Interviewer: The target is a thioesterase superfamily protein from Syntrophomonadaceae: MIEPKNMGIDELLFHHIIEANEQTPYYRLVGIRTQALAPGSAELVVEIDERHTNPLGRVHGGLIASLADAAMGNAIRSLGVRGVTIDCSISFLSAPPAGALLVGKGRVVKTGRNVIFAEASVYVGEDVVACAQGSFFRTGVAELQKNLSE

The starting design is an 81-residue minibinder: GYYSFSEVDNEKILEIANRELANRGYFLDGDAEMEATDNRKTFKMKAKDEKGELYDLRAFLLKNDDDDDAEIEFLFAKKKR

Folding the sequences together gives this model.
Amino acid sequence: MIEPKNMGIDELLFHHIIEANEQTPYYRLVGIRTQALAPGSAELVVEIDERHTNPLGRVHGGLIASLADAAMGNAIRSLGVRGVTIDCSISFLSAPPAGALLVGKGRVVKTGRNVIFAEASVYVGEDVVACAQGSFFRTGVAELQKNLSE
Amino acid sequence: GYYSFSEVDNEKILEIANRELANRGYFLDGDAEMEATDNRKTFKMKAKDEKGELYDLRAFLLKNDDDDDAEIEFLFAKKKR
């Protein structure tokens, strides 16, 4: 089990994001875990297994897309802000092998007044298997966050 | 709620936080400390709820790329005893 790494964000924010991600049912469903957070960037991982494959044994593009979107969203959250996905565009560059560890690396590209733009790349080892870009609507309402799942 | 990124300092953030917290049943406890980069500010504060429970409070400002405006996001975590 790899412990998530804080690469330079506020410690309270870091723990808040990690706890929220660990309590996210979709991440538990597909096996997405947070590996690292830095200001404006995030690394998330998932190990490919049988539940992620189509009848031919190939990984479903939906998993890769989910990881890319999560990486961009968490890159945004690492800046202390929240956003909701407006769009996500992804190009699948090569097929990951069965059992591979996918690494999604997200990065904030531009912070607009109402929209944040981000991008992600998905890797197996050093190979890029997908690239993505997306825009996110800033949810600018302050929210009180406690360690309570509500 | 946009604020001037350059103008929000410790005194200003306490004023803003006090206004926001009173509506939600939280009260400031002490001063603010700031950490800043060119486009980000993090304020560390403390708060209490109506039951006297202590919280670490953060305010995060992320400056827009194209102007001096920023929105403020607050985060609370209950202090561990």

Where do they meet?

Designer: The target offers a greasy patch at Leu12, Leu13, Leu79, Gly80 and Val81, with acidic Asp10 alongside. There is also a basic edge of Lys110, Arg113 and Arg138, and a helix near the chain's end carrying Leu144. All structures and binding changes here are computed predictions, not measurements. Residues we change are the binder's, and those they touch are the target's.

Interviewer: The starting sequence is our working design. Glu73 touches Gly80 and Val81 and pairs with Arg82, while Phe74 touches Ala142. Do glutamate 73 to tryptophan and phenylalanine 74 to tyrosine improve binding?

Designer: No, the prediction is roughly neutral. Trp73 reaches Leu13 and hydrogen-bonds to Val141's backbone, and Tyr74 bonds backbone to backbone with Glu143. These gains may just offset the lost salt bridge.

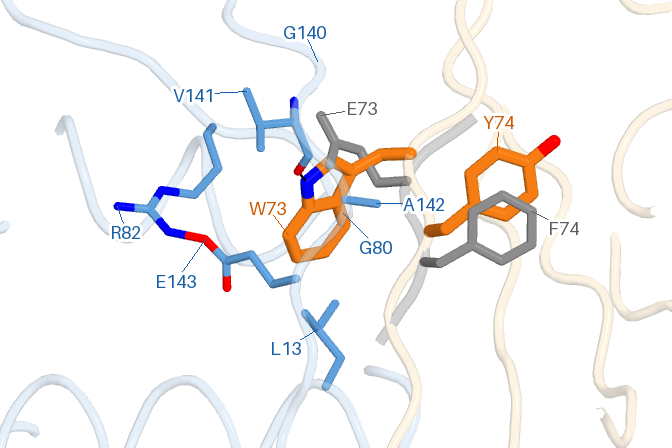
Glutamate 73 to tryptophan and phenylalanine 74 to tyrosine near Leu13, Arg82 and Glu143, with old side chains gray, new ones orange and target residues blue. In every panel, a dashed line is a polar contact in that particular model; the text goes by what most predictions agree on, which may be fewer bonds.

Interviewer: Arg24 rests on Leu144, and Thr42 on Asp10. I only have budget for improvements. Do arginine 24 to tyrosine and threonine 42 to tyrosine qualify?

Designer: They don't; predicted binding falls sharply. Tyr24 finds no lasting partner and Tyr42 only grazes the target. A ring may be too bulky beside Asp10, though either change could be responsible.

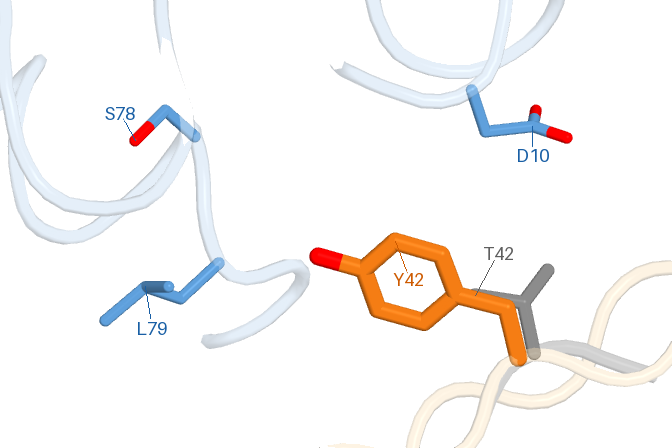
Threonine 42 to tyrosine beside Asp10, Ser78 and Leu79.

Interviewer: Besides Arg24 on Leu144, Tyr26 hydrogen-bonds to Lys146, and Leu62 lies against Leu79, Val81 and Thr111. Would arginine 24 to aspartate, tyrosine 26 to phenylalanine and leucine 62 to arginine be worth keeping?

Designer: No, predicted binding declines steeply, and the binder cannot be placed reliably. A charge at 62 among greasy neighbours is one plausible cause.

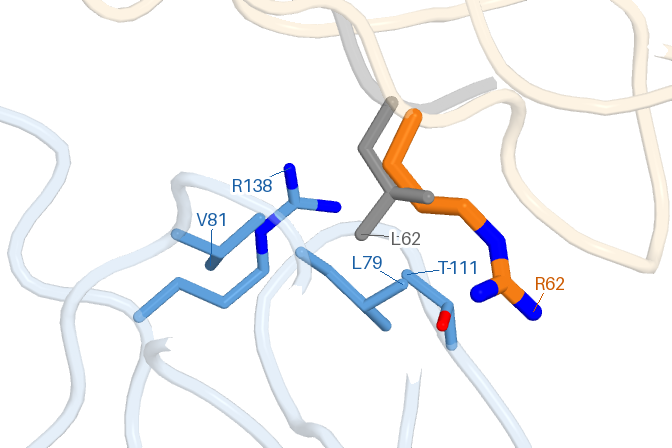
Leucine 62 to arginine near Leu79, Val81 and Thr111.

Interviewer: Tyr2 lies on Arg113 and bonds to its backbone; Asp66 pairs with Lys110. Would I regret ordering tyrosine 2 to glutamine with aspartate 66 to glutamate?

Designer: Not really; modelled binding is about unchanged. Glu66 keeps the salt bridge. Gln2 only brushes Arg113, suggesting that tyrosine's hold is dispensable.

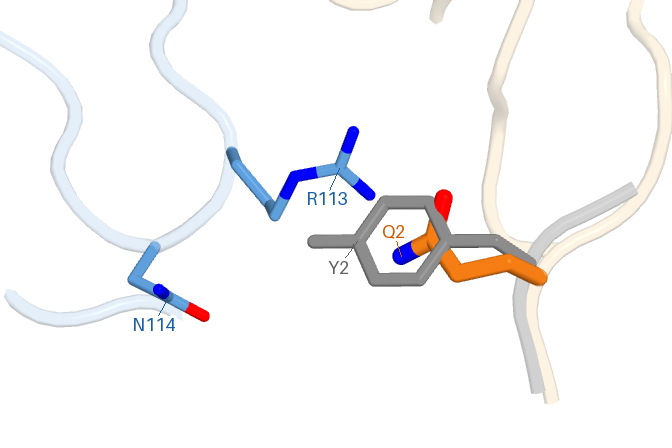
Tyrosine 2 to glutamine beside Arg113 and Asn114.

Interviewer: Back to Glu73, on Gly80, Val81 and Arg82, plus Phe76, which touches Leu144 and bonds to Gln145's backbone. Is binding preserved, improved or reduced by glutamate 73 to leucine and phenylalanine 76 to leucine?

Designer: Preserved, in the prediction. Leu76 keeps both contacts, and Leu73 touches Gly80 and Ala142. Again the Arg82 salt bridge looks expendable.

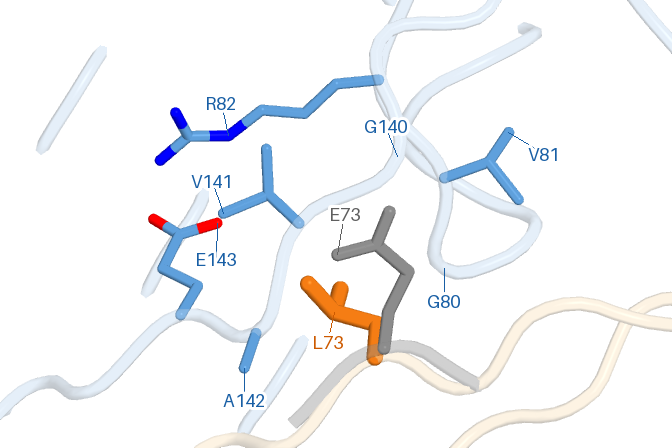
Glutamate 73 to leucine near Gly80, Arg82 and Ala142.

Interviewer: Asp65 hydrogen-bonds to Thr111, and Asp69 pairs with Arg113. Do aspartate 65 to glutamate and aspartate 69 to tryptophan improve binding?

Designer: No, predicted binding gets worse. Glu65 gains a salt bridge to Lys110 but gives up one bond to Thr111, and Trp69 holds nothing consistently. Removing an acid from this basic edge may be the cost.

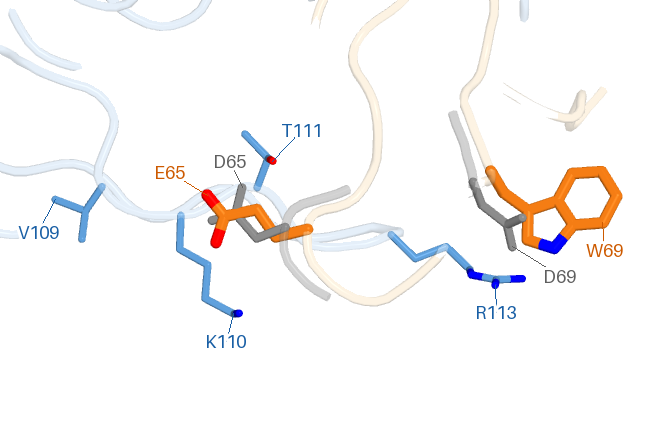
Aspartate 65 to glutamate and aspartate 69 to tryptophan near Lys110, Thr111 and Arg113.

Interviewer: Tyr2 sits on Arg113, Phe60 covers Asp10, Leu13 and Gly80, and Ile72 skims Ala142. Do tyrosine 2 to aspartate, phenylalanine 60 to glutamate and isoleucine 72 to methionine earn a place in my budget?

Designer: They don't; expected binding drops heavily, with no trustworthy arrangement of the complex. I suspect Glu60, which would replace a greasy ring with an acid next to Asp10, but it isn't tested alone.

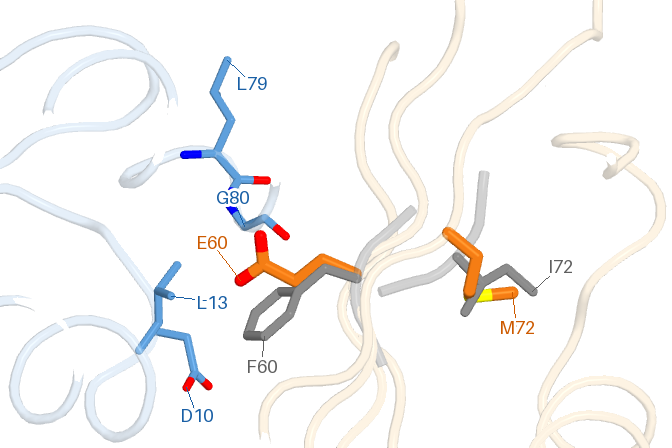
Phenylalanine 60 to glutamate and isoleucine 72 to methionine, laid onto the earlier design's pose near Asp10, Leu13 and Gly80.

Interviewer: Take Tyr2 on Arg113 again, and Leu62 on Leu79, Val81 and Thr111. Would tyrosine 2 to phenylalanine and leucine 62 to lysine be worth adopting?

Designer: No, modelled binding declines. Phe2 still touches Arg113, and Lys62 keeps leucine's neighbours while hydrogen-bonding to Thr111. That bond may not repay the cost of partly burying a charge.

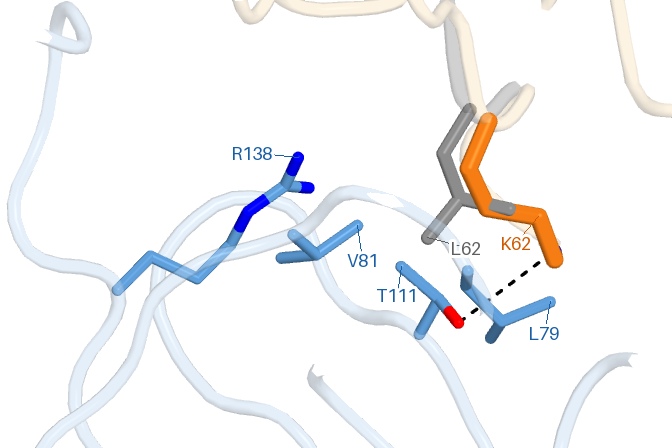
Leucine 62 to lysine near Leu79, Val81 and Thr111.

Interviewer: Arg58 pairs with Asp10 and touches Leu12, Phe74 touches Ala142, and Ala77 touches Leu12. Would I regret arginine 58 to alanine, phenylalanine 74 to tyrosine and alanine 77 to glycine?

Designer: Probably; predicted binding worsens. All three new residues make only glancing contact. The binder's Lys44 picks up Asp10, but that may not compensate for losing arginine and uncovering Leu12.

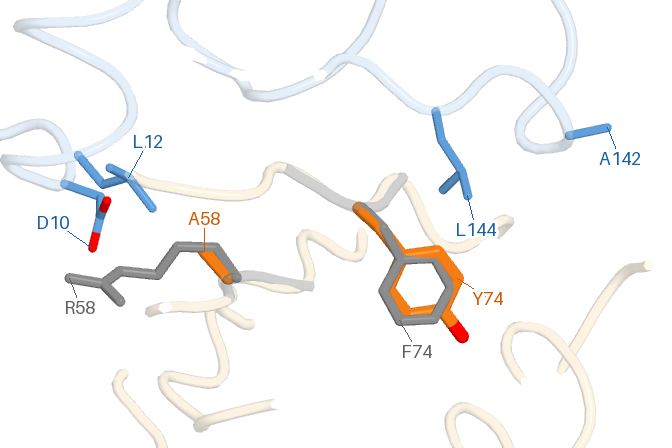
Phenylalanine 74 to tyrosine and arginine 58 to alanine, with Asp10, Leu12 and Leu144.

Interviewer: Tyr2 has its Arg113 contact, and Arg40 leans on Pro39. Is binding preserved, improved or reduced by tyrosine 2 to tryptophan with arginine 40 to histidine?

Designer: Improved, by prediction, so this becomes the working design. Trp2 lies on Arg113 without the hydrogen bond, while His40 moves to Leu79, touching it and bonding to its backbone. A broad ring suits arginine's flat end, and histidine adds a hold beside the greasy patch; either could explain the gain.

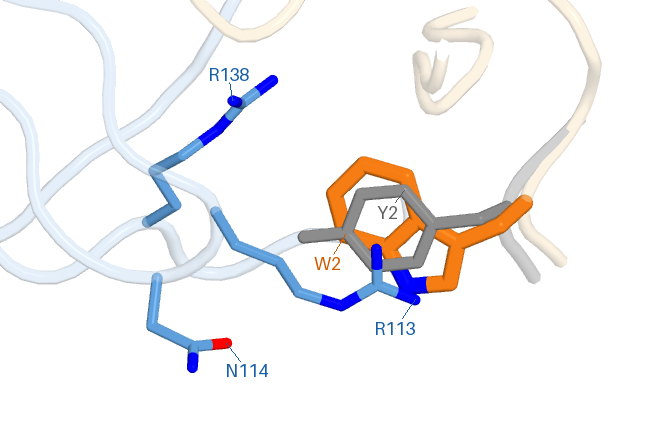
Tyrosine 2 to tryptophan near Arg113, Asn114 and Arg138.

Interviewer: In that design, Phe60 still covers Asp10, Leu13 and Gly80, and Asp66 pairs with Lys110. Do phenylalanine 60 to leucine and aspartate 66 to arginine improve binding?

Designer: No, predicted binding is far worse, and no dependable pose emerges. Leucine offers less surface, and Arg66 would probably repel Lys110.

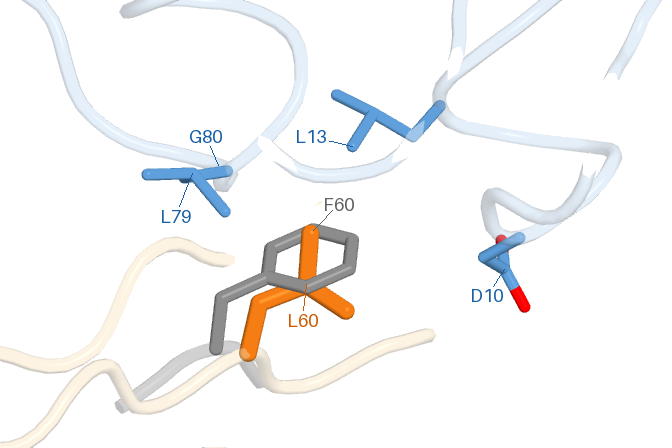
Phenylalanine 60 to leucine near Asp10, Leu13 and Gly80.

Interviewer: Consider Phe60 on that same patch, with Lys80, which has no regular partner. Do phenylalanine 60 to tryptophan and lysine 80 to glycine qualify for my budget?

Designer: They don't; computed binding goes down a long way. Trp60 touches the same residues, and the new glycine has no lasting contact. The binder's Thr42 loses Asp10 and its Leu75 loses Leu13, so the larger ring may crowd its neighbours.

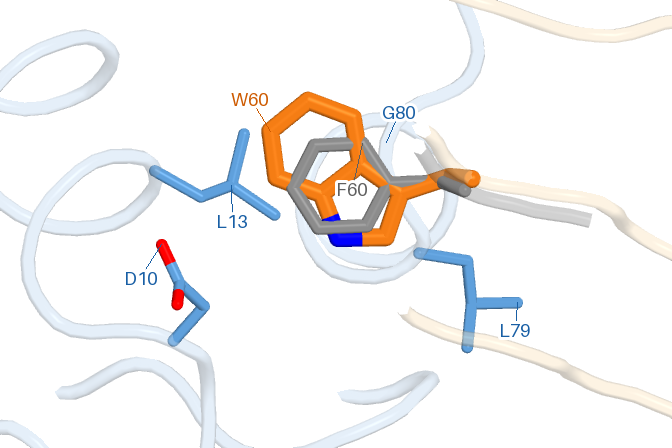
Phenylalanine 60 to tryptophan near Asp10, Leu13 and Gly80.

Interviewer: From those same two residues, would phenylalanine 60 to leucine and lysine 80 to isoleucine be worth keeping?

Designer: No, predicted binding declines. Leu60 retains Leu13 and Gly80 but misses Asp10, Ile80 grazes Glu150, and the binder's Leu75 loses Leu12. Leucine may underfill the space. The milder drop than with Arg66 hints that reversing that charge does its own harm.

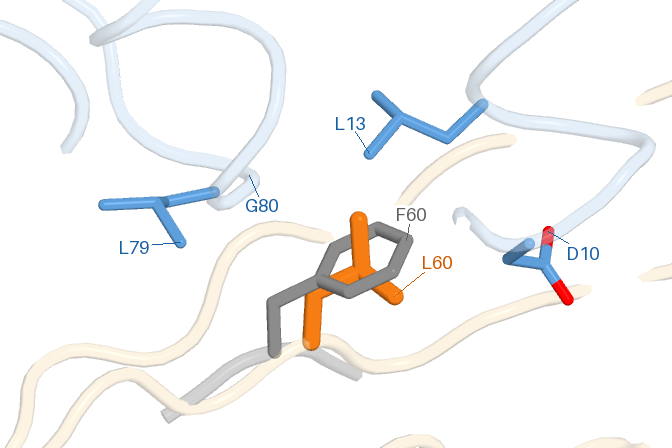
Phenylalanine 60 to leucine beside Asp10, Leu13 and Leu79.

Interviewer: Leu54 has no consistent contact, and Asp69 pairs with Arg113. Would I regret leucine 54 to lysine with aspartate 69 to glutamate?

Designer: Not really; expected binding is about the same. Lys54 stays unengaged and Glu69 keeps the salt bridge, so either acid seems to serve.

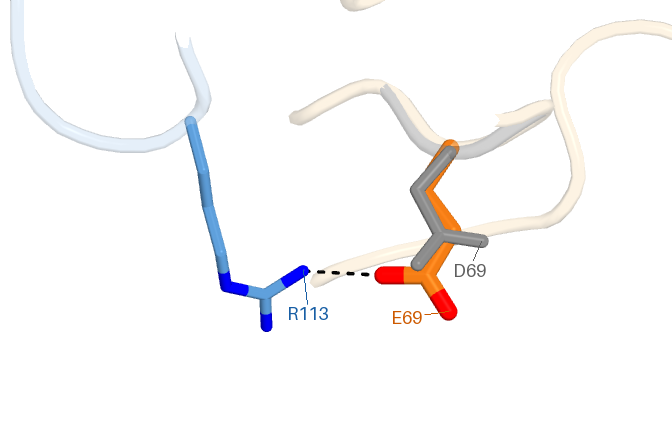
Aspartate 69 to glutamate beside Arg113.

Interviewer: Asn64 hydrogen-bonds to Arg138, and Phe74 now touches Leu144. How does binding fare after asparagine 64 to aspartate and phenylalanine 74 to leucine?

Designer: It is reduced in the prediction. Asp64 leaves Arg138 for Arg113, and Leu74 swaps Leu144 for a backbone bond to Glu143. Those losses may outweigh a new salt bridge from the binder's Asp67 to Arg113.

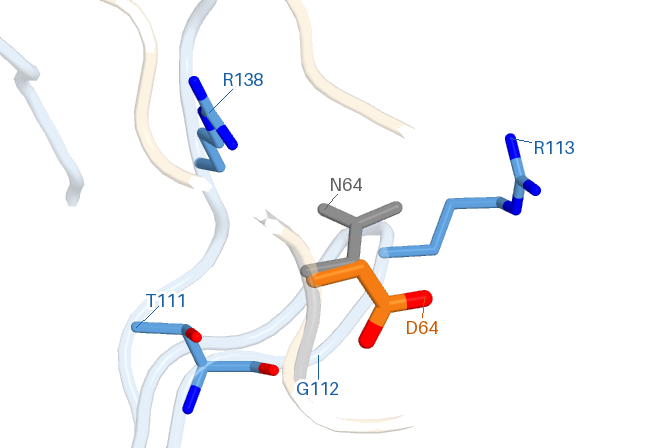
Asparagine 64 to aspartate near Arg113 and Arg138.

Interviewer: Arg24 still touches Leu144, and Leu62 meets Leu79, Val81 and Thr111. Do arginine 24 to valine and leucine 62 to methionine improve binding?

Designer: No, modelled binding is much worse. Val24 touches Leu148 instead, and Met62 keeps leucine's partners. The contacts don't explain so large a drop.

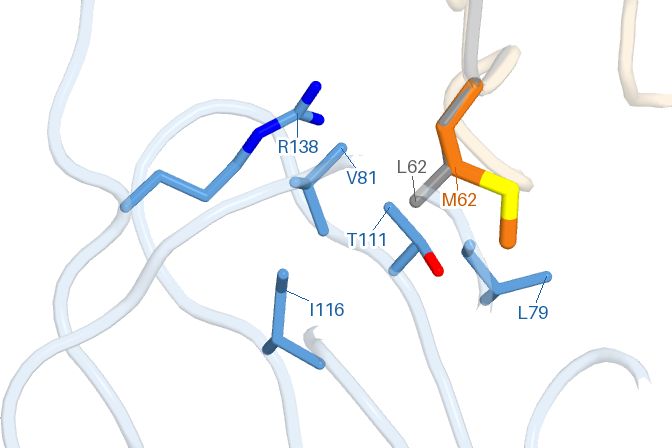
Leucine 62 to methionine near Leu79, Val81 and Thr111.

Interviewer: Phe74 rests on Leu144, while Lys78 has no settled partner. Do phenylalanine 74 to glutamate and lysine 78 to arginine make my budget?

Designer: They don't; predicted binding goes down. Glu74 pairs with Arg77 and Arg82, and Arg78 with Glu19. But the binder shifts, and its Leu75 leaves Leu12 and Leu13. The salt bridges seem to come at the expense of greasy packing.

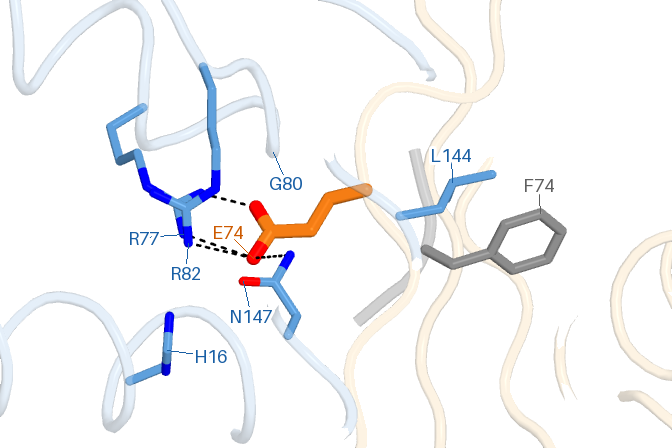
Phenylalanine 74 to glutamate near Arg77, Arg82 and Leu144.

Interviewer: Arg24 touches Leu144, and Glu73 now touches Gly80, Val81 and Gly140. Would arginine 24 to histidine and glutamate 73 to asparagine be worth adopting?

Designer: Yes, predicted binding improves, and this is the new working design. His24 has no persistent contact and Asn73 touches only Gly80, so the contacts don't account for it. Perhaps a small, neutral residue sits more comfortably against that glycine.

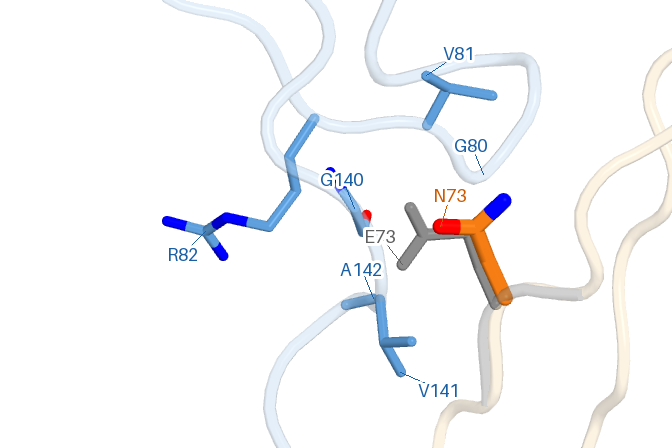
Glutamate 73 to asparagine near Gly80, Val81 and Gly140.

Interviewer: Here Lys44 only brushes Asp10, Glu71 skims Arg138, Gly140 and Val141, and Phe74 grazes Ala142 and Glu143. Would I regret lysine 44 to arginine, glutamate 71 to glutamine and phenylalanine 74 to histidine?

Designer: No, predicted binding improves, and all three enter the working design. Arg44 pairs with Asp10, Gln71 settles on Val141, and His74 touches Leu144 while its backbone bonds to Asn147. The binder's Leu21 also reaches Leu148. Firmer contacts probably help, though no single change can take the credit.

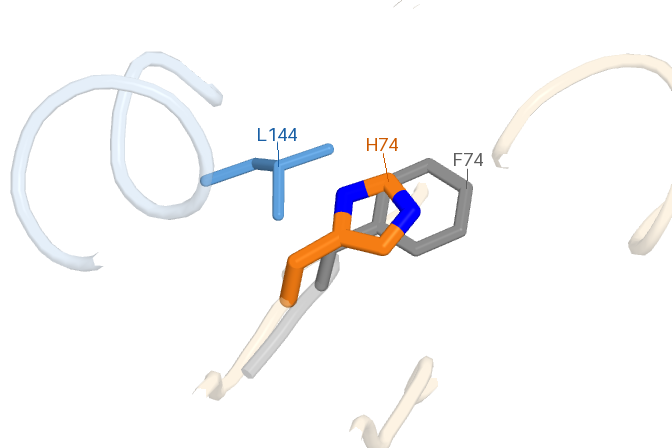
Phenylalanine 74 to histidine beside Leu144.

Interviewer: Which design comes out best overall?

Designer: That last one, with a confidently modelled interface and predicted binding far above the start. It carries Trp2, His24, His40, Arg44, Gln71, Asn73 and His74: GWYSFSEVDNEKILEIANRELANHGYFLDGDAEMEATDNHKTFRMKAKDEKGELYDLRAFLLKNDDDDDAQINHLFAKKKR

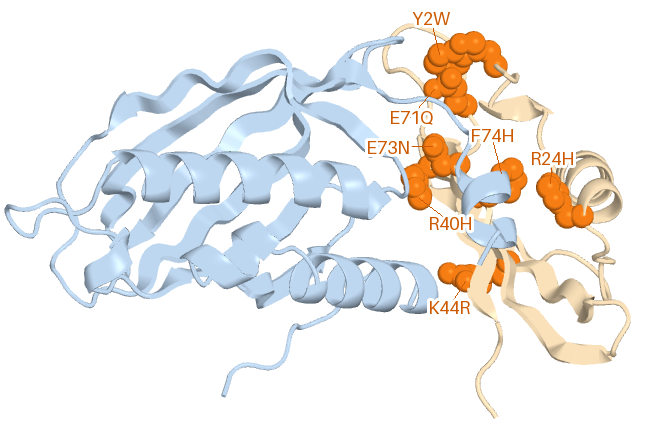
The final complex, with the target pale blue, the binder pale orange and side chains that differ from the start as orange spheres.

Interviewer: So what does this target want from a binder?

Designer: The predictions favor a hydrophobic centre, with the binder's Phe60, Leu62 and Leu75 covering the target's Leu12, Leu13, Leu79 and Val81. Every design replacing Phe60 or Leu62 fares worse, though always with other changes present.

Around that centre, they favor arginines at 44 and 58 facing Asp10, and histidine at 40 against Leu79. The basic edge suits acids at 66 and 69, tryptophan at 2, Asn64 on Arg138 and Asp65 on Thr111. Neutral polar residues do well at 71, 73 and 74, and the binder's Leu21, His24, Tyr26 and Phe76 close around the target's Leu148.

They argue against charges in the centre, resizing the ring at 60, removing acids from the basic edge, and adding salt bridges that pull the binder off the greasy patch.